Substitutions in a minibinder against a Bacteroidota intein

The target was a Bacteroidota protein annotated as an intein. Its binding site lay along an exposed β-strand and the neighbouring loops. All structures and outcomes described here are predictions from a structural model and have not been verified by experiment.

Target sequence: MNRLNLIIGLFLIASTFSCSRSKLREISLNCGCVVTEHFIASTNEIENSTKKYTFKNSKLFDLGVSKDGFANSFSLQIFNLIDESEKFDLIEIDIVKEEDEEILSKKTYTYELKDLKNKLSKYLDLELFVSQFVENIYNKDYSSCLEYIEFENKEDFKSIIDKVYDGLNKNYRETRIVDYKVDNDGYSIFGIIKSKSDQLDLFTMELKGVDDEFEIISFDF

Starting binder, 63 residues: MKRYDILFDPEPRRRPDDPFSPRLYLVYVLEGDRWVPDPERNRGENPEERIRELYDELLRAAR

Predicted starting complex, target first:
């Protein structure tokens, strides 16, 4: 066997297990919790096949993240990471609080993949928009920040952004949405800012969307 | 007909940066209203391979 065939063999094996582990590791970092993956299916084609993700003891709920919004955002994050070859019907999000091996609470949310497919594009557009706003804060680009917010006093806005910047971990890596609620053209989110050392800063944002554009109504970093 | 629950990565005890480290998977089968461990697949020879075969079979059935 030549080195190319060995490299291809290692890549195929690593790609199969690595993608699944990378997916769970990314999701686990975003929730600050242990995440496990289940595949539930029958040998017949009648019953729905399900990928179930159990989130154990996320600290985000202690910081005000809602279970509904958490499930909405993580179902979309998970759906975005699913390989096209993995065909199934449902994603389930189990939110579990456990202490000393005793389950204190459990709440389950169920999502059809067809519904998630319809929602994914807008979710990703919003996450990109929010991420760009956060990057503008890190760059102290006040004019770019103001492009999406109506604010009467630009000096007051600059002072607000400076205070936000001073409070953030300067070692920026990325921004993710961890609580996602949509009502007509209104968006209510919690986001996390991940540092390069995987520390998280939590923020909230209220937005309004019209077609392909977003406006920021309010934020709290 | 049987209904299975395949648990992937049941604990982060394995190093995720080592693709040659064997993964431990657990399989449960639904018996009545209870999920019970599948001892043939969980404790047999080459459990990871046998669980993978079940997973592939279920994927083909699920579409």
């Amino acid at each position: 066997m030549n080195r190319l065939n060995l490299i291809i063999g290692l890549f195929l094996i690593a790609s199969t297990f690595s993608c699944s582990r990378s997916k769970l590791r990314e999701i686990s970092l975003n929730c600050g919790c242990v995440v496990t993956e289940h595949f539930i299916a029958s040998t017949n084609e009648i019953e729905n096949s399900t990928k179930k993700y159990t989130f154990k003891n996320s600290k985000l709920f202690d910081l005000g993240v809602s279970k509904d919004g958490f499930a909405n955002s993580f179902s979309l994050q998970i759906f975005n990471l699913i390989d096209e070859s993995e065909k199934f019907d449902l994603i389930e999000i189990d939110i579990v609080k456990e202490e000393d091996e005793e389950i204190l609470s459990k709440k389950t949310y169920t999502y059809e993949l067809k519904d998630l497919k319809n929602k994914l594009s807008k979710y990703l557009d919003l996450e990109l928009f929010v991420s760009q706003f956060v990057e503008n804060i890190y760059n102290k680009d006040y004019s770019s920040c103001l492009e999406y917010i109506e604010f009467e006093n630009k000096e007051d806005f600059k002072s607000i952004i400076d205070k936000v910047y001073d409070g953030l971990n300067k070692n920026y890596r990325e921004t993710r949405i961890v609580d996602y609620k949509v009502d007509n053209d209104g968006y209510s989110i919690f986001g996390i800012i991940k540092s390069k050392s995987d520390q998280l800063d939590l923020f909230t944002m209220e937005l309004k969307g019209v077609d392909d554009e977003f406006e920021i109504i309010s934020f709290d970093f | 007909m049987k209904r299975y629950d395949i648990l992937f990565d049941p604990e982060p005890r394995r190093r995720p940066d080592d693709p040659f480290s064997p993964r431990l998977y657990l399989v449960y089968v639904l018996e009545g209203d209870r999920w019970v461990p599948d001892p043939e697949r969980n404790r047999g020879e080459n459990p990871e391979e046998r669980i993978r075969e079940l997973y592939d079979e279920l994927l083909r059935a699920a579409r």

The binder's first strand and the loop before it paired with the target backbone at Glu37, Phe39, Ala41 and Thr43, while the binder's helix covered target Phe39. Each trial was compared with the parent, the best design up to that point. Substitutions always refer to the binder.

Trial 1 was D5E+D9E. Binder Asp5 had hydrogen-bonded to target His38 and lain against Ile40, whereas Asp9 had no lasting contact. The variant underperformed in silico and could not be placed reliably. Glutamate keeps the charge, but its extra length may have suited His38 less well.

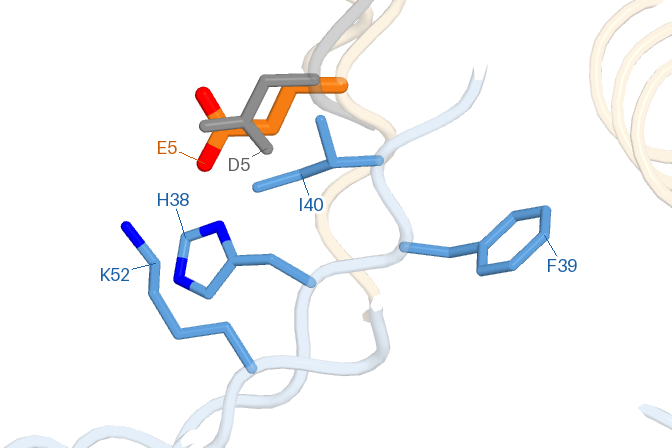
D5E near target His38, Phe39 and Ile40, with the old side chain gray, the new one orange and target residues blue. Here and below, any dashes link polar atoms that lie close in one sampled model; a bond that most other predictions lack is treated as absent in the text.

Trial 2, Y4F+P16R, altered binder Tyr4, whose backbone paired with target Ala41, and Pro16, a loop residue off the interface. The modelled interface deteriorated, leaving the pose uncertain. Backbone pairing does not require the tyrosine hydroxyl, so the contacts offered no explanation.

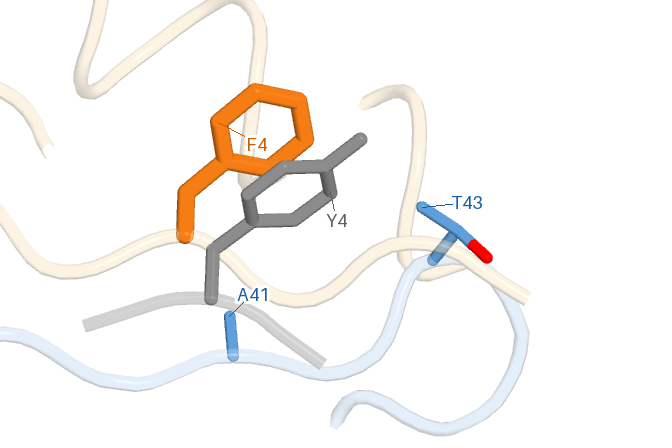
Y4F beside target Ala41 and Thr43.

Trial 3 combined R3V+E48D+L58M. Binder Arg3 had formed a salt bridge with target Glu47 and hydrogen bonds with Ser42 and the Asn48 backbone. Binder Leu58 covered target Phe39 and Ala41 through Thr43, and Glu48 made no steady contact. Predicted binding was worse, with no dependable pose. Valine cannot supply arginine's polar bonds, a plausible but unisolated cause.

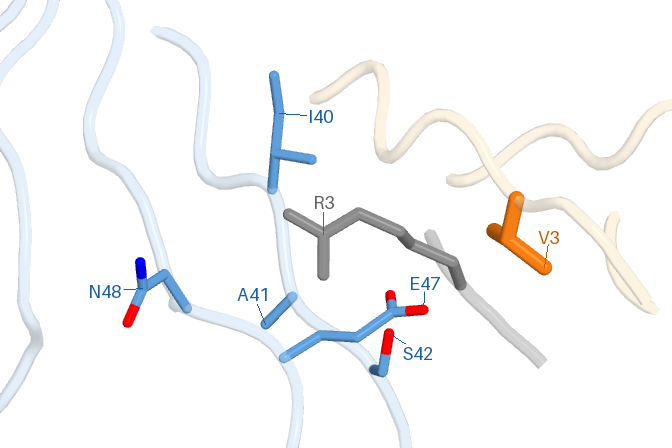
R3V with target Ser42, Glu47 and Asn48.

In trial 4, K2S+Y4D replaced binder residues whose backbones bonded to target Thr43 and Ala41, respectively. The variant underperformed in silico, and its placement was unresolved. Aspartate favors β-strands less than tyrosine does, which may have loosened the pairing.

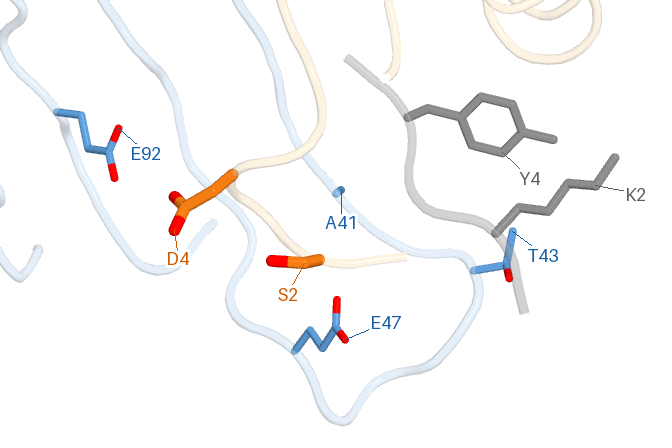
K2S+Y4D near target Ala41 and Thr43.

Trial 5 was L7Y+R23K+A62L. Binder Leu7 had rested on target His38, Ala62 grazed target Ser49 and Lys87, and Arg23 had no regular partner. The modelled interface deteriorated, and no convincing pose emerged. The bulkier side chains at 7 or 62 may have been hard to accommodate.

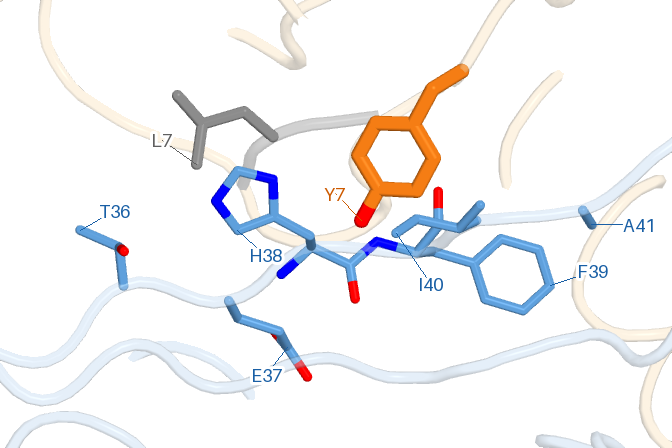
L7Y alongside target Thr36 through Ala41.

Trial 6, Y4Q+D9E, changed binder Tyr4, paired with target Ala41, and the noncontacting Asp9. The variant was predicted to bind worse and lacked a reliable pose. Every replacement of Tyr4 so far had accompanied a decline, although always with a second substitution.

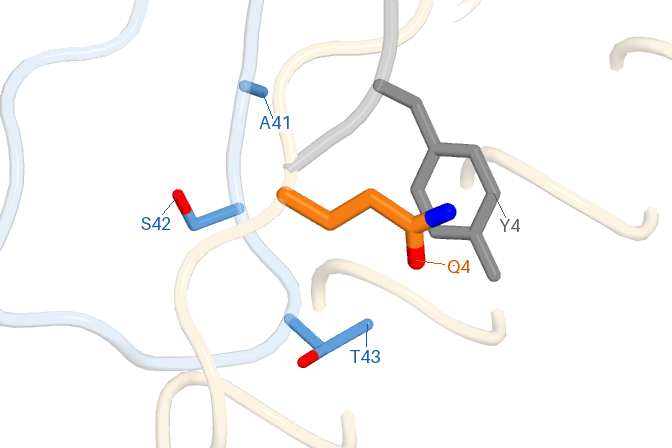
Y4Q beside target Ala41, Ser42 and Thr43.

Trial 7 made L7H+R23Q+E48L. Of the original residues, only binder Leu7 had steadily touched the target, at His38. Predicted binding was essentially unchanged, and the parent was retained. Binder His7 still lay against His38, suggesting that a modest ring could replace leucine, while Gln23 and Leu48 found no partners. Binder Phe8 gained contact with target Phe39, and binder Tyr25 left target Phe17.

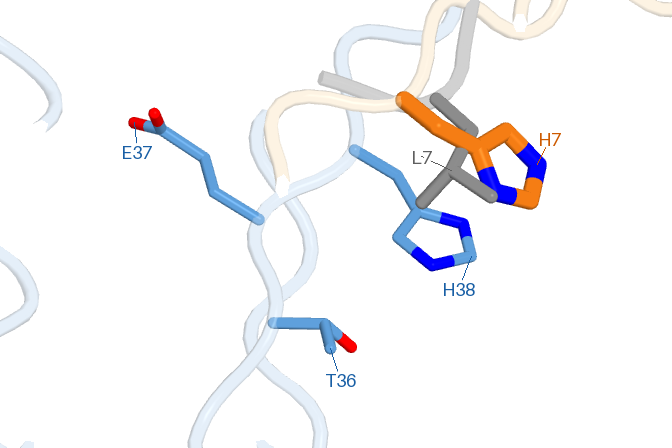
L7H with target Thr36, Glu37 and His38.

Trial 8 was P16D+L24A+L59M. Binder Pro16 and Leu24 were loop residues without steady contacts, and Leu59, in the helix, lay on target Phe39. The modelled interface improved greatly, and this variant became the parent. Binder Met59 kept Phe39 and also reached target Glu86 and Lys87, probably through its longer, flexible side chain. Binder Phe8 traded its packing on target Glu37 for target Arg21 and Leu24, and binder Asp9 met target Thr36. Binder Asp16 and Ala24 made no steady contacts but may have reshaped their loop, so no single substitution could be credited.

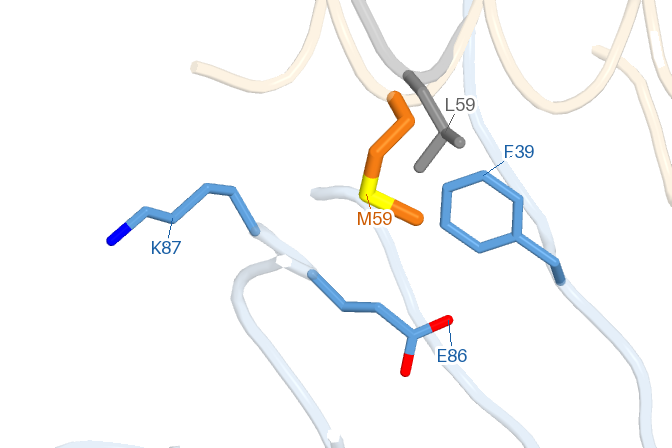
L59M with target Phe39, Glu86 and Lys87.

In trial 9, D5N+F8Y+D9S altered binder Asp5, bonded to target His38; Phe8, lying against target Ser20, Arg21 and Leu24; and Asp9, on target Thr36. The variant underperformed in silico. Asn5 kept the His38 bond and Tyr8 added one to Arg21, but Ser9 only brushed Thr36. Binder Tyr55 also left target Phe17, while binder Arg52 met target Ile13. Lost packing or the removal of negative charge may have outweighed the new bond.

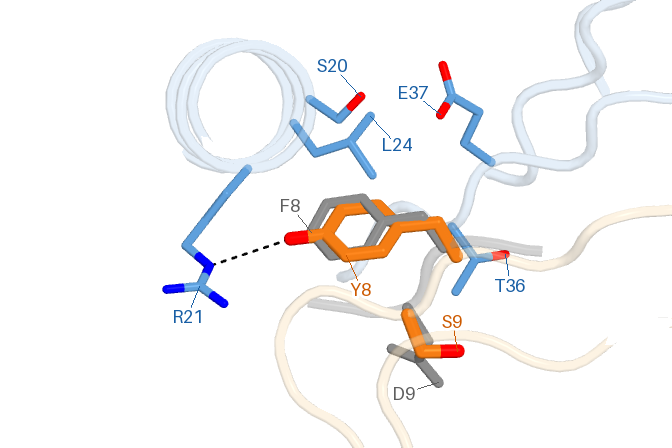
F8Y+D9S near target Ser20, Arg21, Leu24 and Thr36.

Trial 10, D5Q+P10A, replaced binder Asp5, the partner of target His38, and Pro10, which sat on target Leu24 and Thr36. Predicted binding was much worse, and the pose became unreliable. Glutamine may have overreached His38, while alanine would give up proline's rigidity and some packing surface.

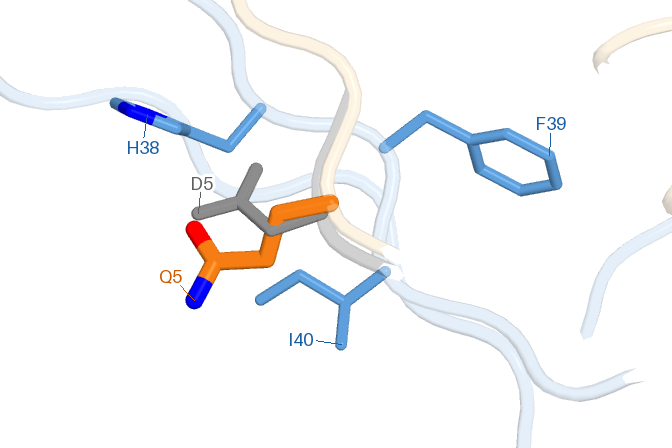
D5Q beside target His38, Phe39 and Ile40.

Trial 11 was Y4G+P10I+Y55E. Binder Tyr4 now touched target Thr43 as well as pairing with Ala41, and Pro10 lay on target Leu24 and Thr36. Binder Tyr55 contacted target Phe17 and Phe39 and hydrogen-bonded to Lys51 and Glu86. The modelled interface deteriorated sharply, with no trustworthy placement. Glycine probably destabilized the strand, and glutamate would put a charge beside aromatic rings and the acidic Glu86.

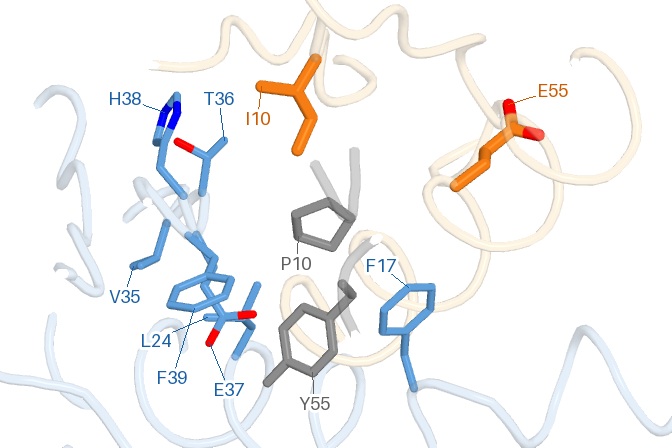
P10I+Y55E with target Phe17, Leu24, Thr36 and Phe39.

Trial 12 combined P10A+E11A+R13N. Binder Pro10 had contacted target Leu24 and Thr36, Glu11 skimmed target Val34, and Arg13 formed a salt bridge with target Glu101 despite the nearby positive Lys56. The variant underperformed in silico by a wide margin. The binder shifted: Ala10 kept only Leu24, Ala11 grazed target Arg21, and Asn13 had no stable partner. Binder Phe8 returned to target Glu37 from Arg21 and Leu24, and binder Asp9 left Thr36. This loop had probably helped to hold the end of the strand in place.

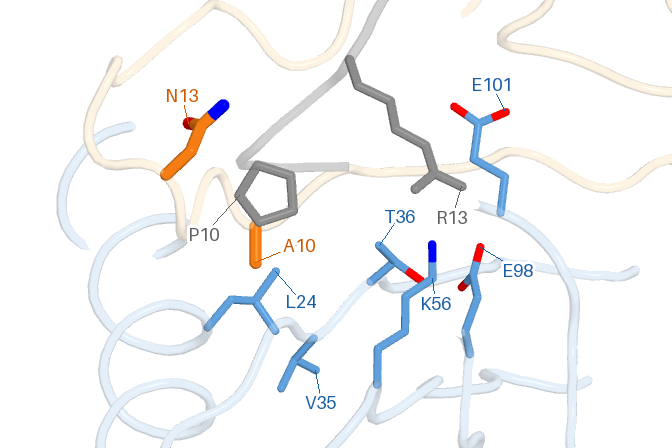
P10A+R13N near target Leu24, Thr36, Lys56 and Glu101.

Trial 13 made I6L+R63K. Binder Ile6 had met target Phe39 through both backbone bonding and packing, and Arg63 lay against target Lys87. Predicted binding was far worse, and the pose was uncertain. Both substitutions were conservative, but isoleucine's β-branching may have mattered for the strand and its fit on Phe39.

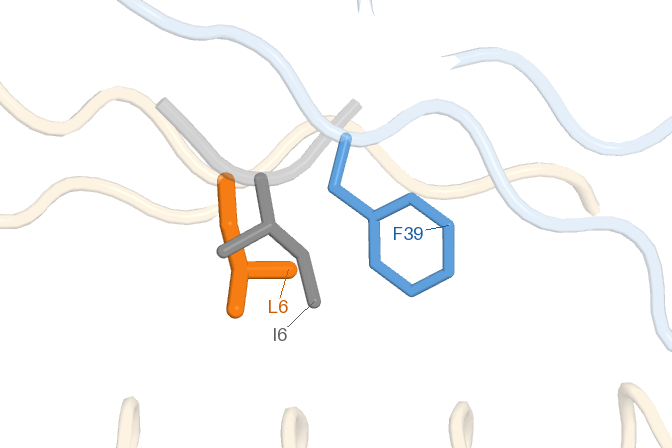
I6L beside target Phe39.

In trial 14, M1W+E57Q changed binder Met1, resting on target Asn44, and Glu57, marginally touching target Thr43. The modelled interface deteriorated severely, without a credible pose. Tryptophan may have been too bulky, though these sparse contacts hardly explained so large an effect.

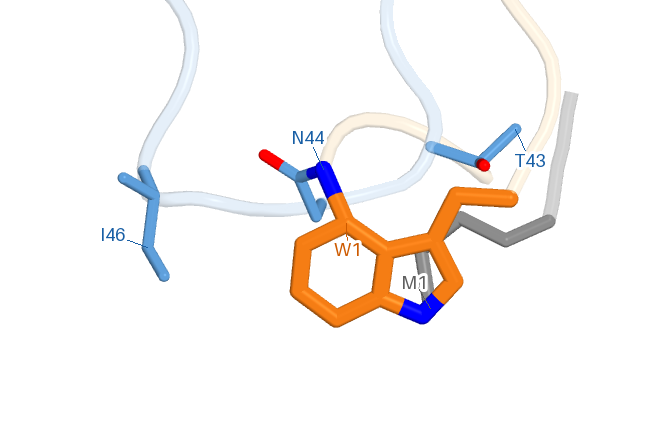
M1W near target Thr43, Asn44 and Ile46.

Trial 15 was D5S+E11D+M59L. Binder Asp5 had bonded to target His38, Glu11 grazed target Val34, and Met59 spanned target Phe39, Glu86 and Lys87. The variant was predicted to bind much worse and could not be positioned with confidence. Restoring leucine may have forfeited methionine's reach, but the loss of Asp5 was an equally plausible cause.

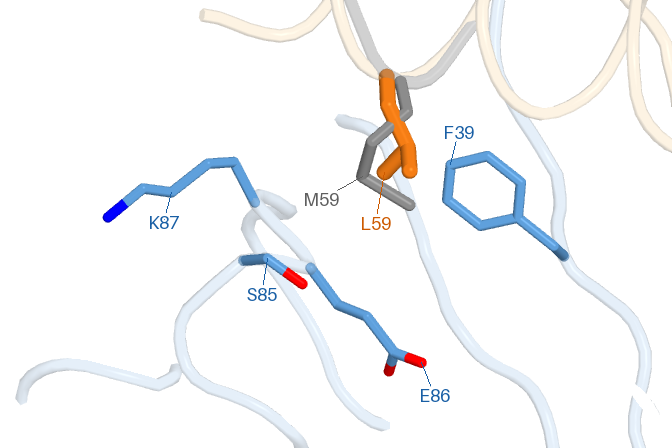
M59L with target Phe39, Glu86 and Lys87.

Trial 16, E48M+R63Q, replaced binder Glu48, which in this parent touched target Ile13, and Arg63, which lay against target Lys87. The variant outperformed the parent in silico and took its place. Met48 settled on target Phe17, Gln63 only brushed Lys87, and binder Arg13 lost its salt bridge to target Glu101. Methionine probably suited the nonpolar patch better than a carboxylate, and glutamine removed a positive charge beside a lysine. Either could have contributed.

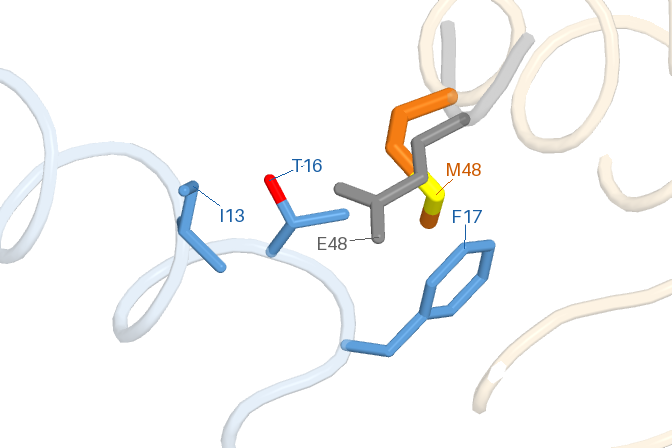
E48M near target Ile13, Thr16 and Phe17.

Trial 17 was R3N+L7R+M59N. Binder Arg3 had bonded to target Ser42, Glu47 and Asn48, Leu7 rested on target His38, and Met59 covered target Phe39, Glu86 and Lys87. Predicted binding was far worse, with no reliable pose. Asparagine could provide neither the salt bridge at position 3 nor the nonpolar surface at 59, and either loss may have contributed.

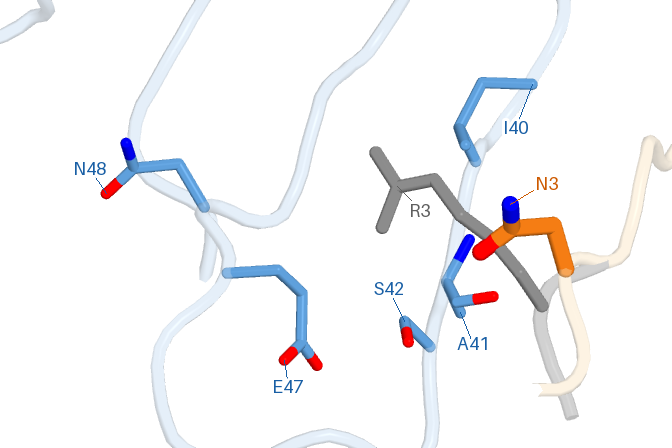
R3N with target Ser42, Glu47 and Asn48.

The best design came from trial 16 and carried P16D+L24A+E48M+L59M+R63Q. Its interface was modelled with confidence, and it was predicted to bind far better than the starting binder.

Final sequence: MKRYDILFDPEPRRRDDDPFSPRAYLVYVLEGDRWVPDPERNRGENPMERIRELYDELMRAAQ

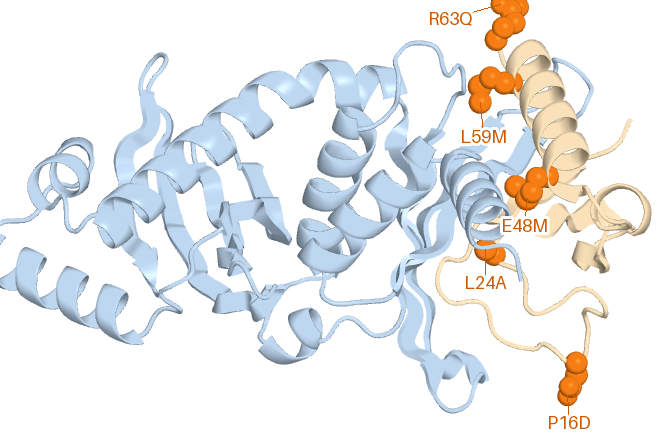
The final complex, with the target pale blue, the binder pale orange and side chains differing from the start as orange spheres.

The predictions favored a binder strand paired along target Glu37 through Thr43, with Tyr4 and β-branched Ile6 retained. On the binder, they favored long, positive Arg3 for target Glu47, short, acidic Asp5 and leucine or histidine at 7 for His38, and Phe8 and Pro10 against the target's Leu24 region. Binder Arg13 ended up paired with target Glu98. In the helix, they favored Tyr55, Leu58 and Met59 around target Phe39, with the tyrosine also bonding to Lys51 and Glu86, as well as methionine at 48 for Phe17 and a neutral residue at 63 beside Lys87. They disfavored removing the charge at binder positions 3 and 5, weakening the strand, disturbing the loop after it, and putting polar replacements against Phe39. Because every trial combined substitutions, these preferences remain inferences about individual positions.